# Nanobody substitutions against a DNA repair methyltransferase

The target is methylated-DNA--protein-cysteine methyltransferase from Methanocaldococcus jannaschii.

Target sequence: MIIQIEEYFIGMIFKGNQLVRNTIPLRREEIFNFMDGEVVSNPEDEHLKVAEIILKLYFAEIDDKKVRELISYKLEVPEFTKKVLDIVKDIEFGKTLTYGDIAKKLNTSPRAVGMALKRNPLPLIIPCHRVVAKNSLGGYSYGLDKKKFILERERLNMVSFKFNKVY

Starting nanobody, numbered sequentially along the chain: QVQLQESGGGLVQAGGSLRLSCTTSGFAFEISDLSWFRQAPGEEREFVGAIDGIGGRTDYADSVEGRFTISRDNAKNTFYLQMNSLKTEDTAVYYCARLRFVGRSYRNPGNYDVWGQGTQVTVSS

Co-folded model of the target and the binder:
Amino acid sequence: MIIQIEEYFIGMIFKGNQLVRNTIPLRREEIFNFMDGEVVSNPEDEHLKVAEIILKLYFAEIDDKKVRELISYKLEVPEFTKKVLDIVKDIEFGKTLTYGDIAKKLNTSPRAVGMALKRNPLPLIIPCHRVVAKNSLGGYSYGLDKKKFILERERLNMVSFKFNKVY
Amino acid sequence: QVQLQESGGGLVQAGGSLRLSCTTSGFAFEISDLSWFRQAPGEEREFVGAIDGIGGRTDYADSVEGRFTISRDNAKNTFYLQMNSLKTEDTAVYYCARLRFVGRSYRNPGNYDVWGQGTQVTVSS
Repeated sequence: MIIQIEEYFIGMIFKGNQLVRNTIPLRREEIFNFMDGEVVSNPEDEHLKVAEIILKLYFAEIDDKKVRELISYKLEVPEFTKKVLDIVKDIEFGKTLTYGDIAKKLNTSPRAVGMALKRNPLPLIIPCHRVVAKNSLGGYSYGLDKKKFILERERLNMVSFKFNKVY
Repeated sequence: QVQLQESGGGLVQAGGSLRLSCTTSGFAFEISDLSWFRQAPGEEREFVGAIDGIGGRTDYADSVEGRFTISRDNAKNTFYLQMNSLKTEDTAVYYCARLRFVGRSYRNPGNYDVWGQGTQVTVSS
């Protein structure tokens, strides 16, 4: 299903009450490149809640750890991908790790880590955007402009933007 | 249907206390960002304070910080403004409101999409 909140479109797939796949918030011209479906005009309260949470995550206005306590989700991925994403869950808000840092923890290559991260079905909820290359942003399925936007807001919005406080 | 309803206003002496309630319906209360504003006759609506949804963090206007406290009760879909050490300058109609879109400042009343009807608070000397 796709839910619109102002100019943003959020794609979600549920199995029963469990979220199994989502997009980041995207523009109308982008959303159908990542998820097929109809825009729901009168979403159920539980689906609207999840879409609003994903939008708040994109703007770095809530902590992903709290979100994982509030929504019902299921991570359906291969075992290696699950090990990578379990490490990613522990990356603190506003912090990063490198592909190499994760690769060392799992006795694997940075390339294998990168391929596993492309399989993340729950972007923002599982913060794969916090994994960067040593000297660059690395990759991101939604594009590096969106990765940069999310990371910059995480550094700012924990403290300042929404509360109109500047450091 | 989205609704906000203020209650608990009244007449109180300076130095006194009052607790306002905002009862809500028709939206996901526990994740919504909510604020109190006030308006004295002939004045613009003034930001009083805000509470974010999931984080429960609060922000206050300088004029009320240390005297006013916002809290929420997710089980009752209700949030509160506890007003202590009231001054005659606190006399106003108090409104609760819901923030329209994430990534917006709490302090601009134009960023709010639903408003209550207001409750009068009068502080006598």

All structures and binding effects described here are computed predictions, and none has been measured.

## Ile54→Val and Gly55→Tyr

With Ile54→Val and Gly55→Tyr in CDR2, the modelled interaction gets stronger. The starting nanobody cannot be placed reliably on the target, whereas Val54 now rests against target Ile62 and Lys66, and Tyr55 hydrogen-bonds to target Asp63, including its backbone. Tyrosine offers reach and a hydroxyl that glycine lacks, but either substitution could be responsible. This mutant becomes the incumbent.

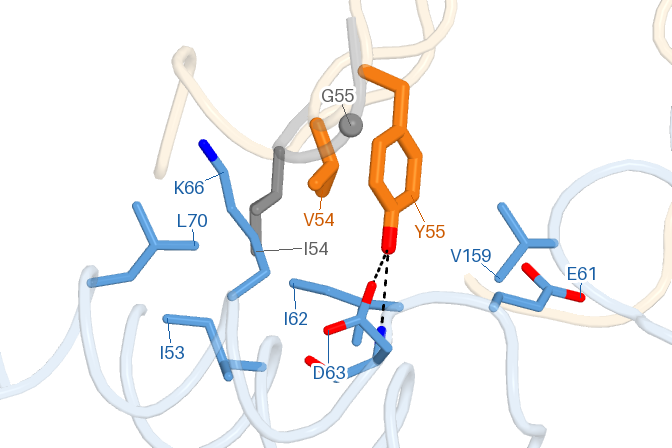
Ile54→Val and Gly55→Tyr near target Ile62, Asp63 and Lys66, with old side chains gray, new ones orange and target residues blue. In every panel, a dashed line is a polar contact in that particular model; some don't hold up in repeat predictions, and the text doesn't count them.

## Gly103→Ala

Gly103→Ala in CDR3 leaves the modelled interaction about level. A backbone hydrogen bond to target Glu61 gives way to glancing contact, while binder Val102 trades target Phe59 for Glu6 and Tyr8. Gains and losses may cancel, and the incumbent stays.

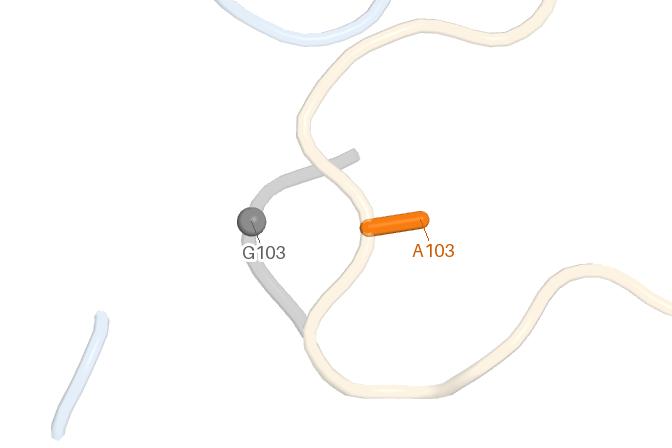
Gly103→Ala, with the old binder overlaid on the new pose and no target residue close enough to draw.

## Arg100→Asn

Arg100→Asn in CDR3 makes the modelled interaction much weaker and is dropped. Arg100 only grazes target Glu6, yet the mutant has no dependable binding pose. So faint a contact does not explain the loss, though arginine may support the loop's shape or attract acidic target residues from a distance.

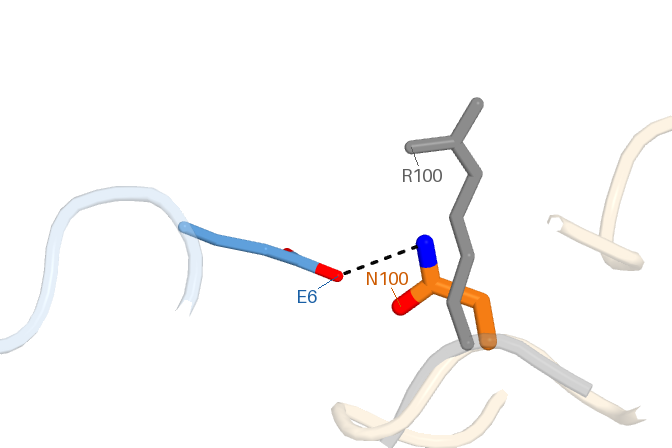
Arg100→Asn beside target Glu6.

## Arg57→Leu and Phe101→Asn

When Arg57→Leu in CDR2 joins Phe101→Asn in CDR3, the modelled interaction gets weaker. In the incumbent, Arg57 lies against target Phe163, while Phe101 contacts target Ile5 and Glu52 and bonds through its backbone to Glu6. The mutant's placement is uncertain. Small, polar asparagine is plausibly a poor replacement for a packed aromatic ring, although the effects cannot be separated. Neither substitution is kept.

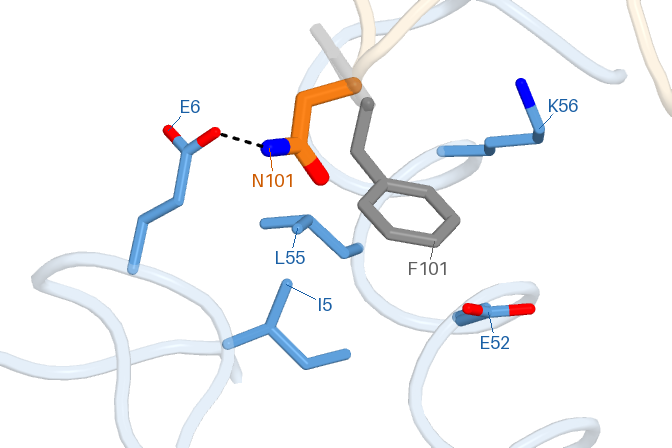
Phe101→Asn among target Ile5, Glu6, Glu52, Leu55 and Lys56.

## Arg104→Gln and Arg107→Phe

The CDR3 pair Arg104→Gln and Arg107→Phe gives a far weaker modelled interaction, so the incumbent stands. Beforehand, Arg104 merely brushes target Lys162 and Arg107 has no lasting partner; afterwards, no convincing pose emerges. The contacts leave this loss unexplained.

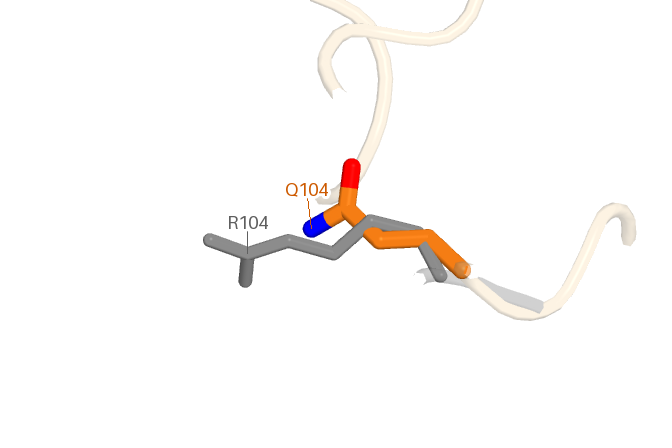
Arg104→Gln, with the old binder superimposed on the new pose and no target residue within drawing range.

## Asn111→Ser

After Asn111→Ser in CDR3, the modelled interaction is stronger, and the mutant becomes the incumbent. Neither side chain steadily touches the target. Elsewhere, binder Val102 gains target Tyr8, binder Leu99 leaves target Lys162, and binder Gly103 loses its bond to target Glu61. An indirect effect on loop shape is possible, but these contacts do not establish a cause.

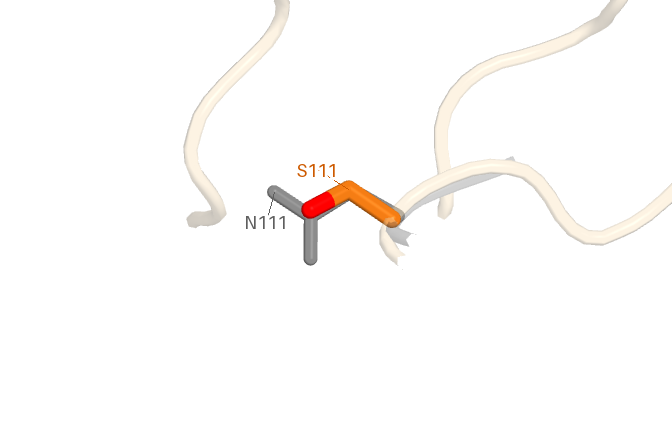
Asn111→Ser, with no target residue near enough to show.

## Ala28→Arg and Ala50→Trp

Combining Ala28→Arg in CDR1 with Ala50→Trp in CDR2 hardly changes the modelled interaction. Arg28 keeps alanine's contact with target Lys49 and adds salt bridges to Asp45 and Glu52. Trp50, however, loses alanine's packing against target Phe163, and the pose shifts, taking binder Ile31 off target Ile53 and Lys56. The new charge pairs may only offset the cost of accommodating a bulky ring. Both substitutions are set aside.

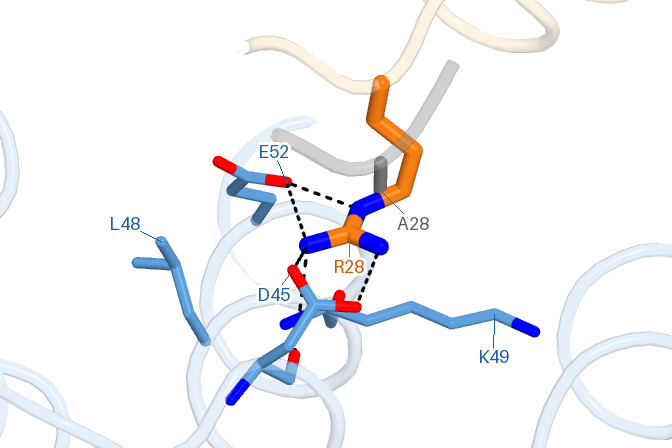
Ala28→Arg with target Asp45, Leu48, Lys49 and Glu52.

## Ala28→Asn, Glu30→Trp and Arg57→Glu

Ala28→Asn and Glu30→Trp in CDR1, together with Arg57→Glu in CDR2, weaken the modelled interaction. Asn28 still meets target Lys49, but Trp30 exchanges the salt bridge to that lysine for packing against target Ile53, Ile62 and Leu70. Glu57 engages target Ser160 and Phe163, where arginine now only skims Phe163. The lost salt bridge may outweigh the added contacts, though it is not tested alone. The incumbent remains.

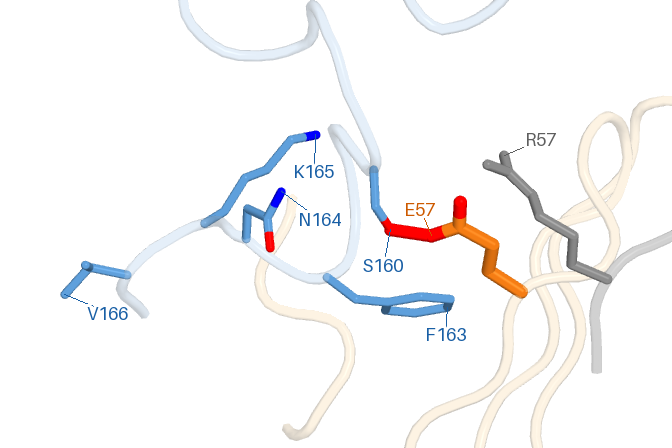
Arg57→Glu near target Ser160, Phe163 and Lys165.

## Val102→Gly

With Val102→Gly in CDR3, the modelled interaction gets much stronger. Valine sits against target Glu6, Tyr8 and Phe59; glycine instead makes a backbone hydrogen bond to target Glu61. The pose moves, bringing binder Phe101 onto target Phe59 and the backbone of binder Ala28 into a bond with target Glu52. Glycine's small size and flexibility probably let the loop settle more favorably. This mutant takes over as incumbent.

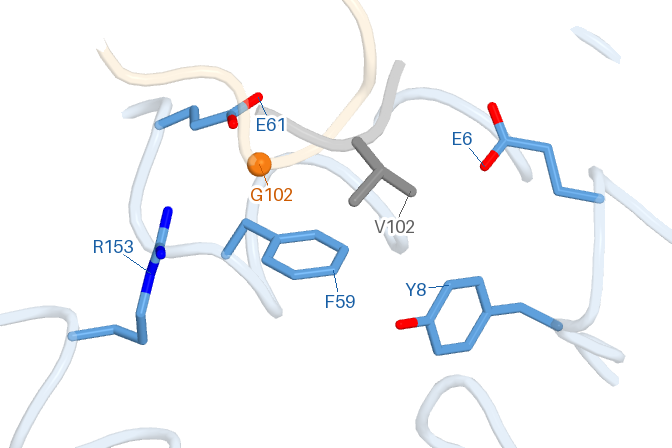
Val102→Gly amid target Glu6, Tyr8, Phe59, Glu61 and Arg153.

## Asp59→Phe and Ser105→Glu

The mutant carrying Asp59→Phe in CDR2 and Ser105→Glu in CDR3 has much the same modelled interaction and is not adopted. Binder position 59 touches target Tyr167 with either side chain, and Glu105 firms up serine's light contact with target Val166. This end of the target chain may tolerate varied chemistry.

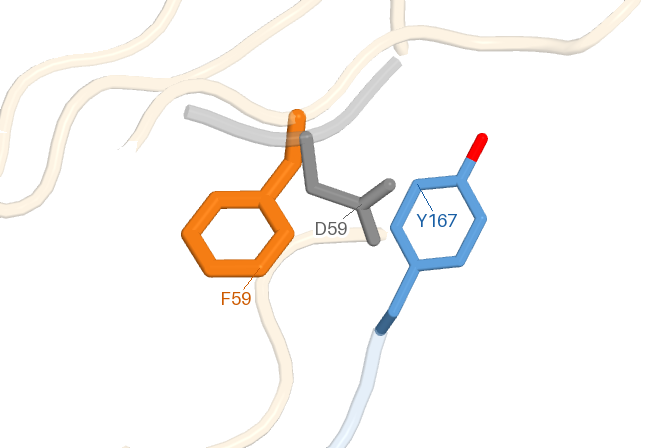
Asp59→Phe beside target Tyr167.

## Glu30→Asp

Glu30→Asp in CDR1 holds the modelled interaction roughly steady. The shorter acid loses packing against target Lys49 but keeps the salt bridge, suggesting that charge matters more than length here. The incumbent retains Glu30.

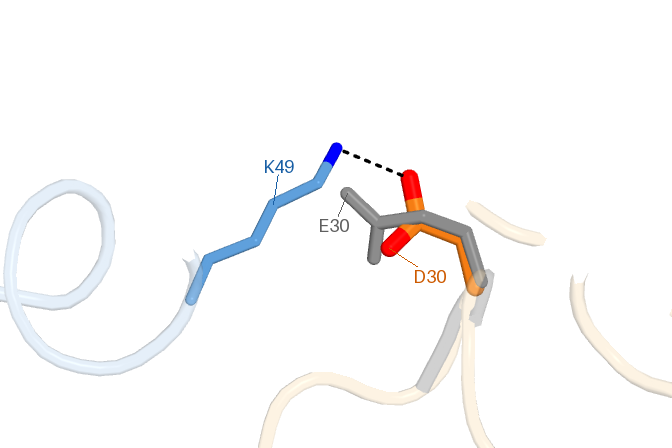
Glu30→Asp beside target Lys49.

## Tyr106→Pro

Tyr106→Pro in CDR3 makes no appreciable difference to the modelled interaction. Packing moves from target Tyr167 to Phe163, and binder Asp52 and Tyr55 gain contacts with target Lys162. Proline against an aromatic ring may be a fair exchange for the original packing. Tyr106 stays.

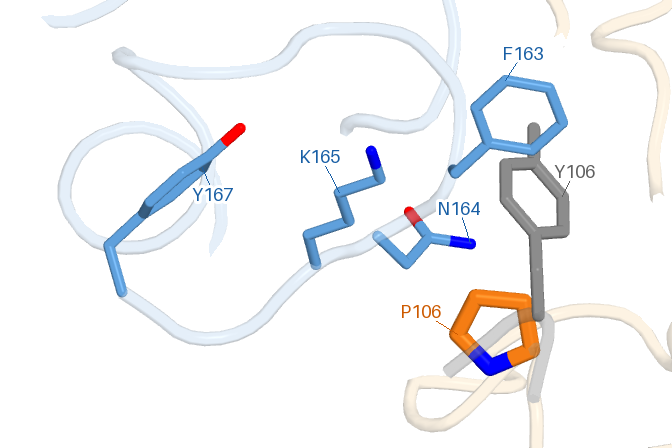
Tyr106→Pro near target Phe163, Asn164, Lys165 and Tyr167.

## Arg104→Leu and Arg107→Tyr

Arg104→Leu and Arg107→Tyr in CDR3 strengthen the modelled interaction, and both enter the incumbent. Leu104 lies against target Phe161, giving up arginine's packing with Leu156 and hydrogen bonds to Asn157 and Ser160. Tyr107 replaces marginal contacts with packing along target Phe163, Asn164 and Lys165, plus a hydrogen bond to the Phe163 backbone.

The arginines are therefore dispensable in this setting. The contrast with the earlier glutamine and phenylalanine pair could reflect leucine's hydrophobicity, tyrosine's hydroxyl or the intervening change of pose.

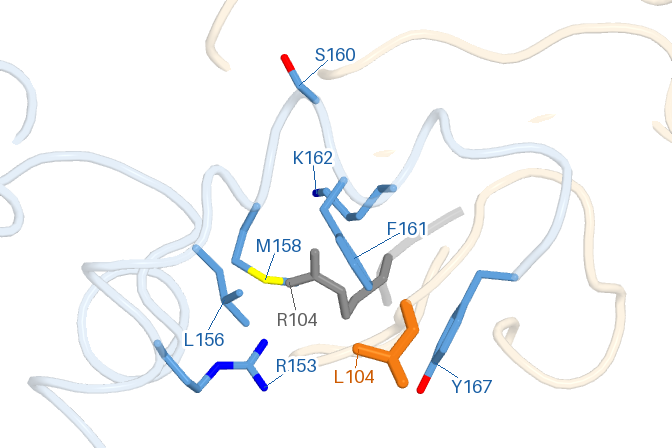
Arg104→Leu among target Leu156, Ser160, Phe161 and Tyr167.

## Leu99→Arg, Gly103→Ala and Asp113→Ala

With Leu99→Arg, Gly103→Ala and Asp113→Ala in CDR3, the modelled interaction gets stronger, and all three are kept. Arg99 swaps leucine's packing against target Lys162 for a salt bridge to Glu61. Ala113 removes a negative charge near target Glu6, while Ala103, like glycine, makes only faint contact. Binder Arg98 also pairs with target Glu52, and binder Phe101 regains its backbone bond to target Glu6. Better charge matching is a likely explanation, since Gly103→Ala alone is neutral in an earlier background, but no substitution can take sole credit.

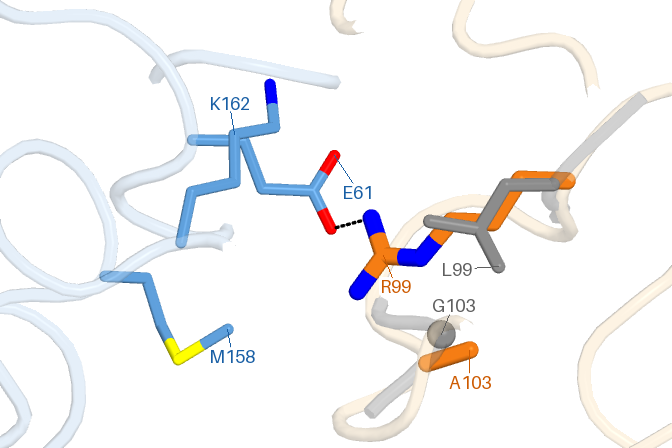
Leu99→Arg and Gly103→Ala near target Glu61, Met158 and Lys162.

## The resulting design

This last mutant is the best overall, with a confidently predicted interface and a far stronger modelled interaction than the starting nanobody.

Final sequence: QVQLQESGGGLVQAGGSLRLSCTTSGFAFEISDLSWFRQAPGEEREFVGAIDGVYGRTDYADSVEGRFTISRDNAKNTFYLQMNSLKTEDTAVYYCARRRFGALSYYNPGSYAVWGQGTQVTVSS

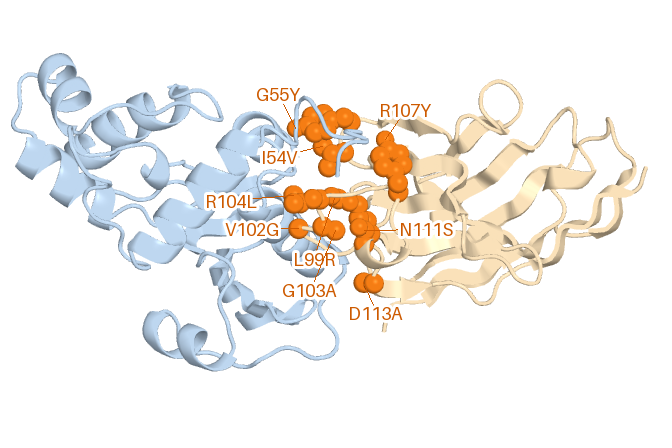
The whole final complex, with the target pale blue, the binder pale orange and side chains that differ from the start as orange spheres.

## What the predictions favor

In CDR3, the predictions favor aromatic Phe101 against target Ile5, Leu55 and Phe59, followed by glycine at 102, whose backbone bonds to target Glu61 and Arg153. That glycine brings the largest gain from a single substitution.

Around this center, the favored design pairs opposite charges: an acid at binder position 30 meets target Lys49, binder Asp33 meets target Lys56 and Lys162, and binder Arg98 and Arg99 meet target Glu52 and Glu61, respectively. Compact Val54 and hydrogen-bonding Tyr55 cover target Ile62 and Asp63, while hydrophobic Leu104 and aromatic Tyr107 line the target's tail from Phe163 to Tyr167. Most of these preferences rest on grouped substitutions or the final model alone.

The predictions argue against asparagine at binder position 100 and, less certainly, against losing the ring at 101 or the acid at 30, pairing Gln104 with Phe107, or leaving an acid near target Glu6. Added bulk brings no consistent predicted benefit, and binder residues with little target contact are not necessarily safe to replace.